# Fitting a helical minibinder to a CPCC domain protein

A surface that mixes carboxylates, aromatic rings and exposed backbone poses a chemical problem: a binder must cover the nonpolar parts while compensating the polar groups for the water they lose. The target here, a cysteine-rich CPCC domain-containing protein from Bacillota, presented such a site, built mostly from loops. All structures and binding effects described here were computed, not observed in experiments.

Target sequence: MENKKGVIRIDGFPYIHCPVCGTLVEEHDICEKCGYHNSGYGEKLDGPQGPMKLTLRECKELYEKGLPFK

Starting 84-residue minibinder: QLKFLSSKTRKKIMRIKDYIKQFFIKRIKKYPIKKVAEKAEKIVKKIKNIYEDEDDEFIKEYINYLENIVKLIKKEGVFALLLL

Folding the sequences together gives this model.
């Protein structure tokens, strides 16, 4: 098993803090608080955004303003 | 078939594909494949909602295809993973 910096292992499953809101979520899962679909630890602000229509940067900006994103 | 899609459409499809592949890769060694597929099905359903108003029908068709693959993995197990 690997314990990479910023990845928390719980019963062998990889967890991170949601890059938008900080909630503890599994890698490549949906944040239950804000709805962000993360692309794993170290996701770049303007890089691959998985199934999201907006970049991580855009989602963070909307979140900070209290605005919805999808 | 991806050769005939716009670069933008191809990139979106590849991102969705990679997302679901990574979801399985990170869980398949630790979880029964049926439980992983059950969660993946819920995730793909939420992805369908993200793209509900999407004008690009190729992306919508791909998401429906992914849903069917995940359902097949739920039924058939690890052998259907090759279809991802």

Each mutant was made from and compared with the current lead, the best design up to that point.

## 1. Y31R

Binder Y31, in the loop after helix 1, rested against target F13. Arginine here was predicted to improve binding, and the mutant became the current lead. R31 kept the ring contact and added a salt bridge to target E26, which binder K39 gave up. Arginine probably suited the spot because it could serve both an aromatic and an acidic neighbor.

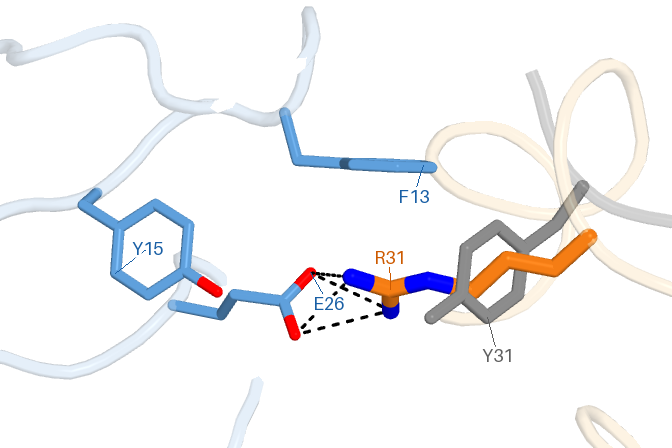
Y31R, with the old side chain in gray, the new one in orange and target F13, Y15 and E26 in blue. Here and below, any dashes link polar atoms that lie close in one sampled model; the text goes by what most predictions agree on, which may be fewer bonds.

## 2. Y51W

In helix 2, binder Y51 hydrogen-bonded to the backbone of target P51 and lay against target K53. The tryptophan mutant was more likely to bind, by the model, and was carried forward. W51 preserved both interactions, perhaps with a better fit from its larger ring. Elsewhere, binder R27 gained a salt bridge to target D29, which may have contributed.

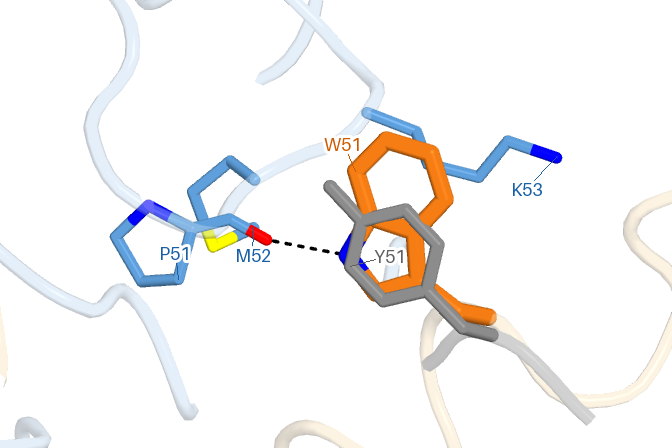
Y51W beside target P51, M52 and K53.

## 3. F23Y

Binder F23, in helix 1, only grazed target H28. Tyrosine left predicted binding essentially unchanged, so the current lead stood. Y23 made the same marginal contact, and its hydroxyl apparently found no partner.

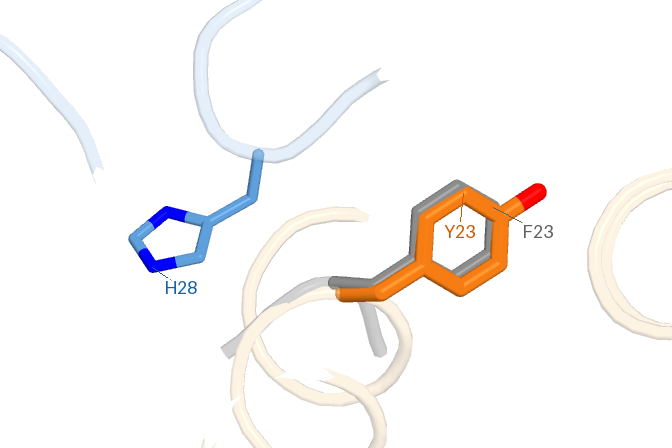
F23Y near target H28.

## 4. Y19D

Binder Y19, in helix 1, sat among target H28, H37 and P51 and hydrogen-bonded to the backbone of target D29. Aspartate was expected neither to help nor to hurt, and was not adopted. D19 hydrogen-bonded to both histidines but lost the backbone bond, while binder I16 left target P51. The gains and losses plausibly cancelled.

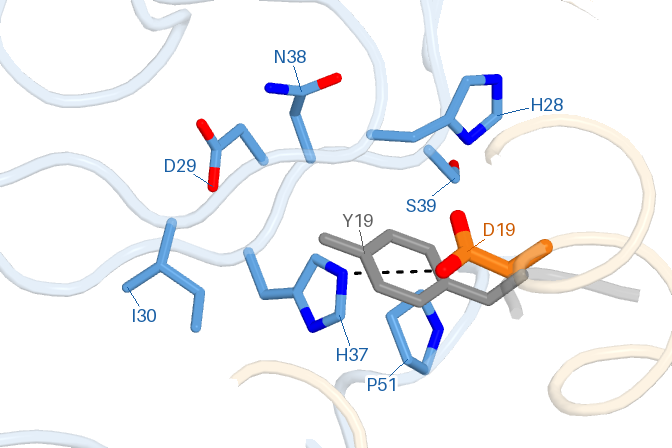
Y19D among target residues including H28, D29, H37 and P51.

## 5. R27K, E57K and F58D

Binder R27, in helix 1, formed salt bridges with target E26 and D29 and hydrogen bonds to the backbone between them. Binder E57 and F58, in helix 3, had no stable target contact. Together, the three mutations were predicted to improve binding, and all entered the current lead.

K27 kept the salt bridges, gave up the backbone bonds and settled against target D29. Binder Y19 and F23 also closed on that aspartate, and Y19 gained a hydrogen bond to target H37. This closer fit may explain the gain, but no single mutation could be credited.

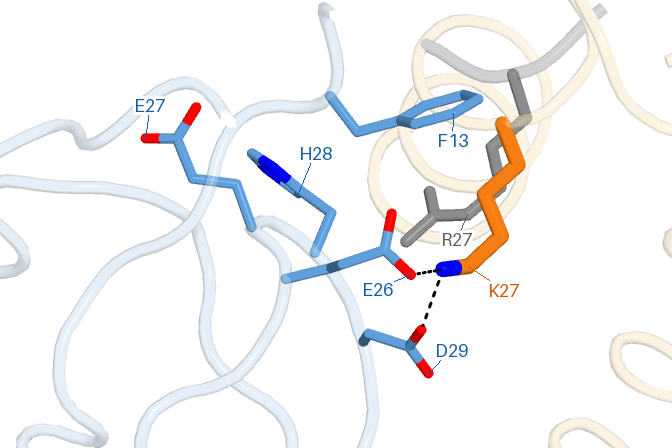
R27K with target F13 and E26 through D29.

## 6. K46R

Binder K46, in helix 2, leaned on target I30. Arginine was predicted to impair binding severely and was discarded. R46 still touched that isoleucine, but binder Y19 and F23 lost their close fit against target D29. The bulkier guanidinium group may have shifted the binder.

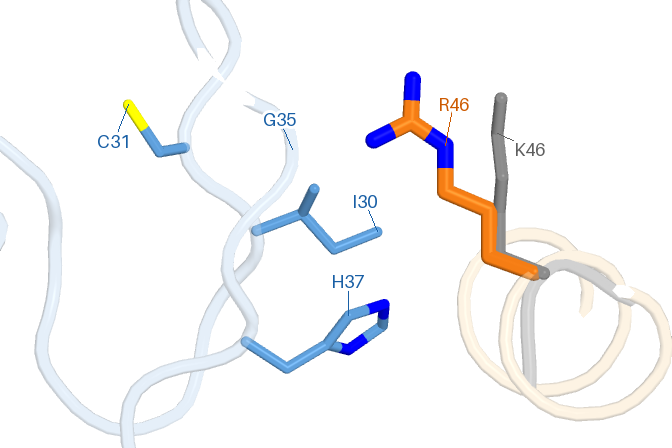
K46R near target I30, C31, G35 and H37.

## 7. R15H, N49D and W51K

Binder R15, in helix 1, hydrogen-bonded to the backbone of target G50 and M52. In helix 2, the backbone of binder N49 bonded to target K70, while binder W51 engaged target P51 and K53. By the model, this mutant was far less likely to bind, and it was dropped. None of the new residues could be placed reliably. Losing the hold on the target loop around P51 was a plausible cause, though the mutations' effects could not be separated.

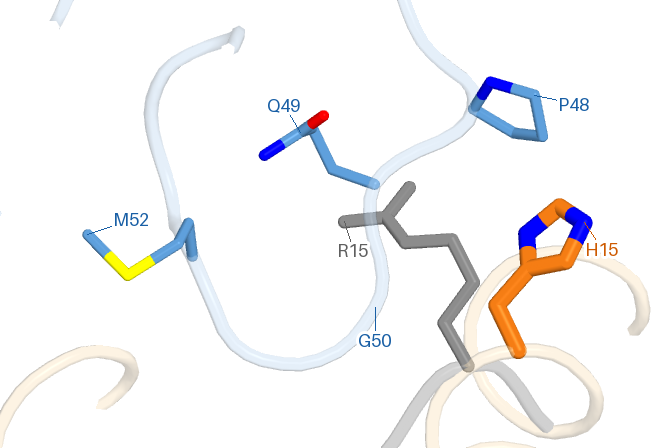
R15H with target P48, Q49, G50 and M52.

## 8. Q22E

In helix 1, binder Q22 lay against target H28. Glutamate was expected to hurt greatly, so glutamine stayed. E22 kept the contact, but binder Y19 and F23 loosened from target D29, and Y19 lost its bond to target H37. A negative charge may have been unwelcome near target E27 and D29.

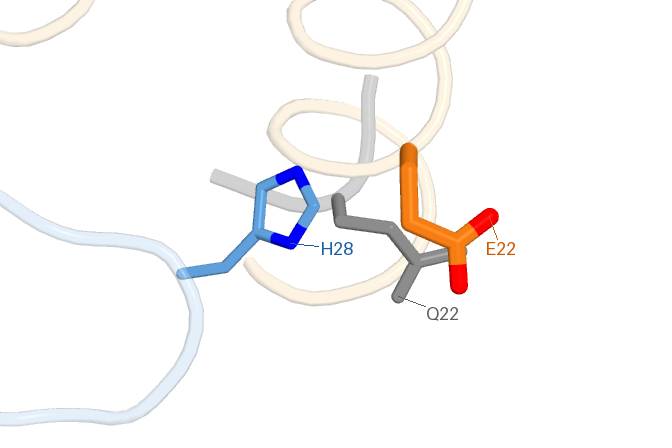
Q22E next to target H28.

## 9. I25V

Binder I25, in helix 1, made no lasting contact with the target. Valine was predicted to impair binding sharply and was rejected. V25 had no stable contact either, and the same Y19 and F23 interactions lapsed as in mutant 8. Local contacts did not explain this result, although valine's lower helix propensity might have played a part.

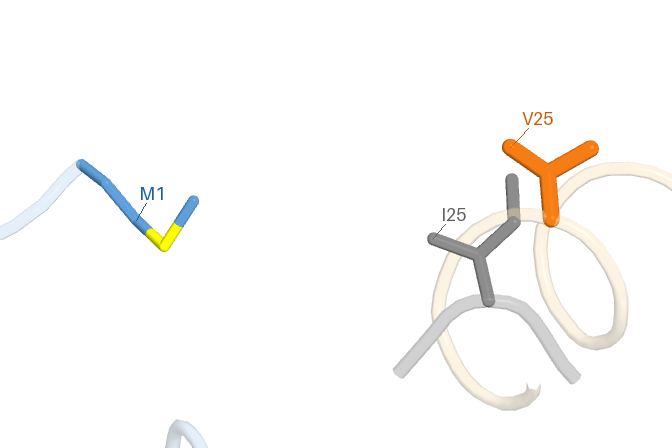
I25V shown with target M1.

## 10. D53P

Binder D53, in the loop after helix 2, formed a salt bridge with target K53. With proline, the design was less likely to bind, by the model, and the current lead was retained. Binder P53 had no persistent target contact. The lost charge pair was the simplest explanation, though proline may also have constrained the loop.

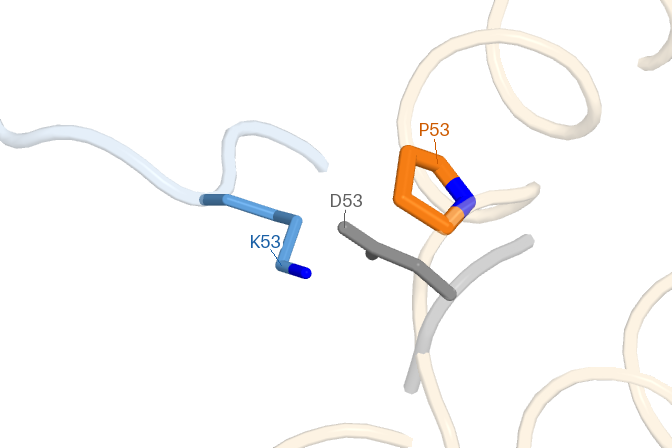
D53P opposite target K53.

## 11. K26R

Binder K26, in helix 1, touched target P14, formed a salt bridge with target E27 and hydrogen-bonded to target H28. The mutation was expected to hurt and was not kept. R26 retained the salt bridge but lost the proline contact and the side chain's hydrogen bond, suggesting that shape mattered as well as charge.

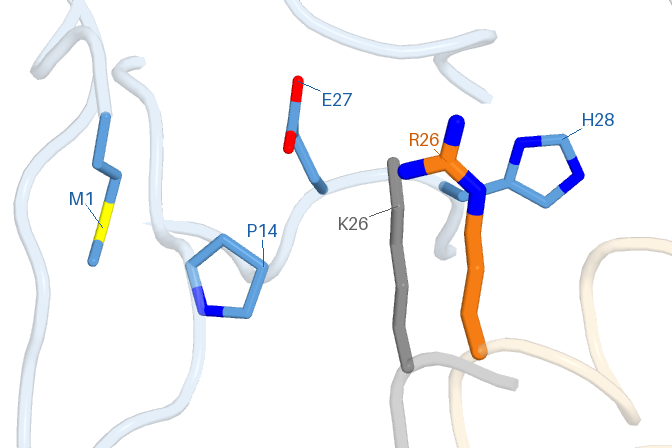
K26R with target M1, P14, E27 and H28.

## 12. Y19Q

In the current lead, binder Y19 contacted target H28, D29, H37 and P51, hydrogen-bonding to H37 and the D29 backbone. Glutamine was predicted to impair binding, so tyrosine remained. Q19 bonded to target H37 and the backbone of target H28 and N38, but binder I16 and K26 lost packing contacts. Since aspartate had been tolerated in an earlier lead, the cost may have come from this rearrangement more than from losing the ring itself.

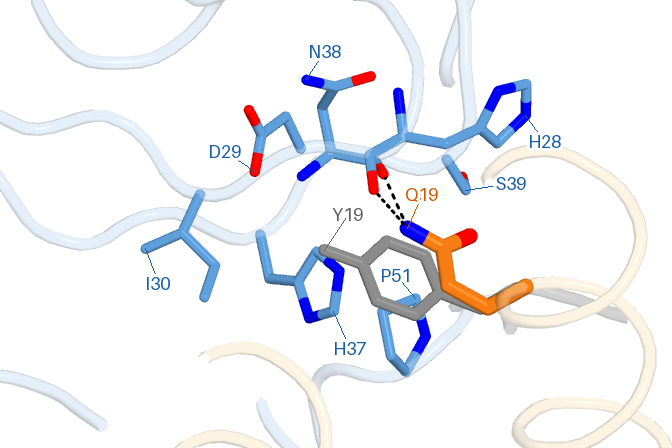
Y19Q amid target residues including H28, H37, N38 and P51.

## 13. R31H

The binder's loop residue R31 touched target F13 and paired with target E26. Histidine made the design much less likely to bind, by the model, and was set aside. H31 kept the ring contact without the salt bridge, and binder Y19 lost its hold on target H37. Shorter and mostly neutral, histidine probably shared the original tyrosine's inability to pair with the acid.

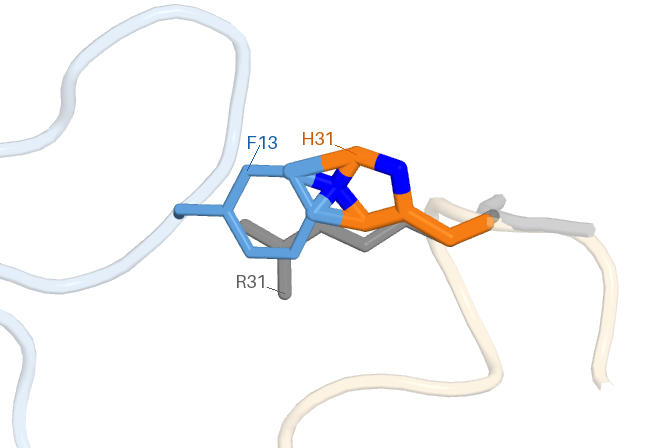
R31H beside target F13, with the old binder laid onto the new pose.

## 14. D18N, K27R and E76F

Binder K27 paired with target E26 and D29, whereas binder D18 in helix 1 and E76 in helix 3 had no stable target partners. The combination was expected to hurt and was not adopted. R27 regained its bonds to the target backbone but lost target D29, against which binder Y19 and F23 also fitted less closely. This was consistent with a preference for lysine, although the accompanying mutations prevented a firm assignment.

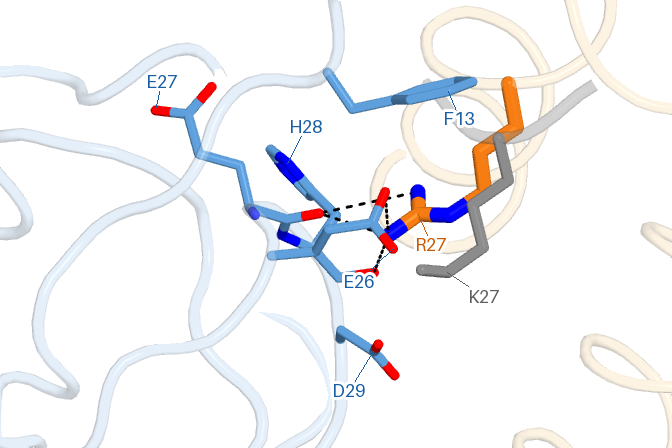
K27R facing target F13 and E26 through D29.

## 15. R15V

Binder R15 lay along target Q49 and G50, bonding to the backbone of target G50 and M52. Valine was predicted to impair binding greatly, and arginine was retained. V15 touched only the glycine. Its short hydrocarbon side chain could donate no hydrogen bonds, which probably accounted for the loss.

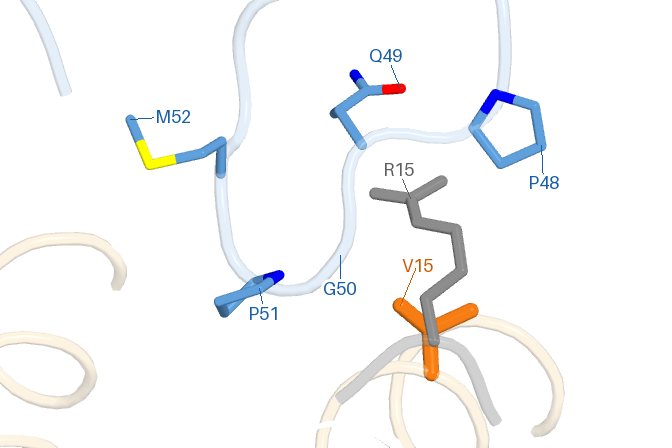
R15V beside the target loop from P48 to M52.

## 16. R15E, F23G and I25E

In helix 1, binder R15 held the target loop around G50, binder F23 met target D29, and binder I25 had no stable target contact. This mutant was far less likely to bind, by the model, and was rejected. E15 bonded to the backbone of target Q49 instead, G23 merely brushed target H28, and E25 found no partner. Binder K12 took over arginine's backbone bonds, but binder K27 lost its salt bridge to target E26. Added negative charge and a helix-weakening glycine could both have contributed.

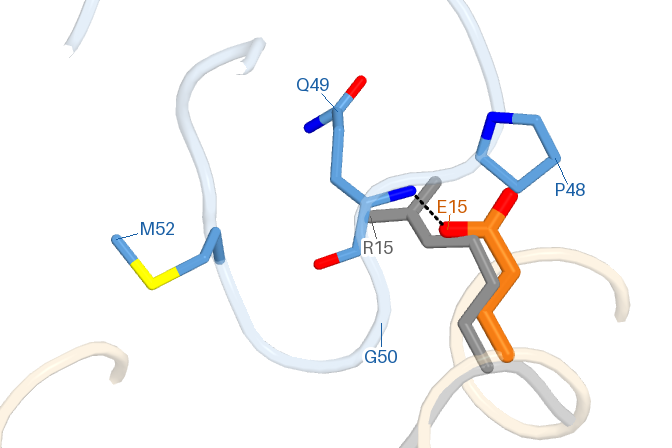
R15E with target P48, Q49, G50 and M52.

## What this target wants from a binder

The best design was mutant 5, carrying R27K, Y31R, Y51W, E57K and F58D. By the model, it was far more likely to bind than the starting design, and its interface was predicted with confidence.

Final sequence: QLKFLSSKTRKKIMRIKDYIKQFFIKKIKKRPIKKVAEKAEKIVKKIKNIWEDEDDKDIKEYINYLENIVKLIKKEGVFALLLL

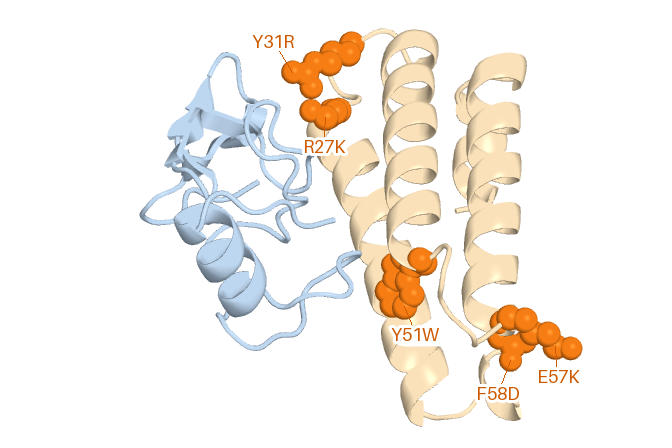
The final complex, with the target in pale blue, the binder in pale orange and side chains that differ from the start as orange spheres.

The predictions favored positive side chains facing target E26, E27 and D29: lysine at binder position 26, possibly lysine at 27, and arginine at 31, where it also covered target F13. Along the target loop from G50 to K53, they favored hydrogen-bond donors to the backbone, binder R15 and W51, with binder D53 pairing with the lysine. Between these regions, binder Y19 engaged the target histidines, although aspartate served about as well in an earlier lead.

The predictions disfavored an acid at binder position 22, valine at 15, histidine at 31 and proline at 53. They also cautioned against assuming that conservative mutations are harmless, since K26R, K46R and I25V were all expected to hurt.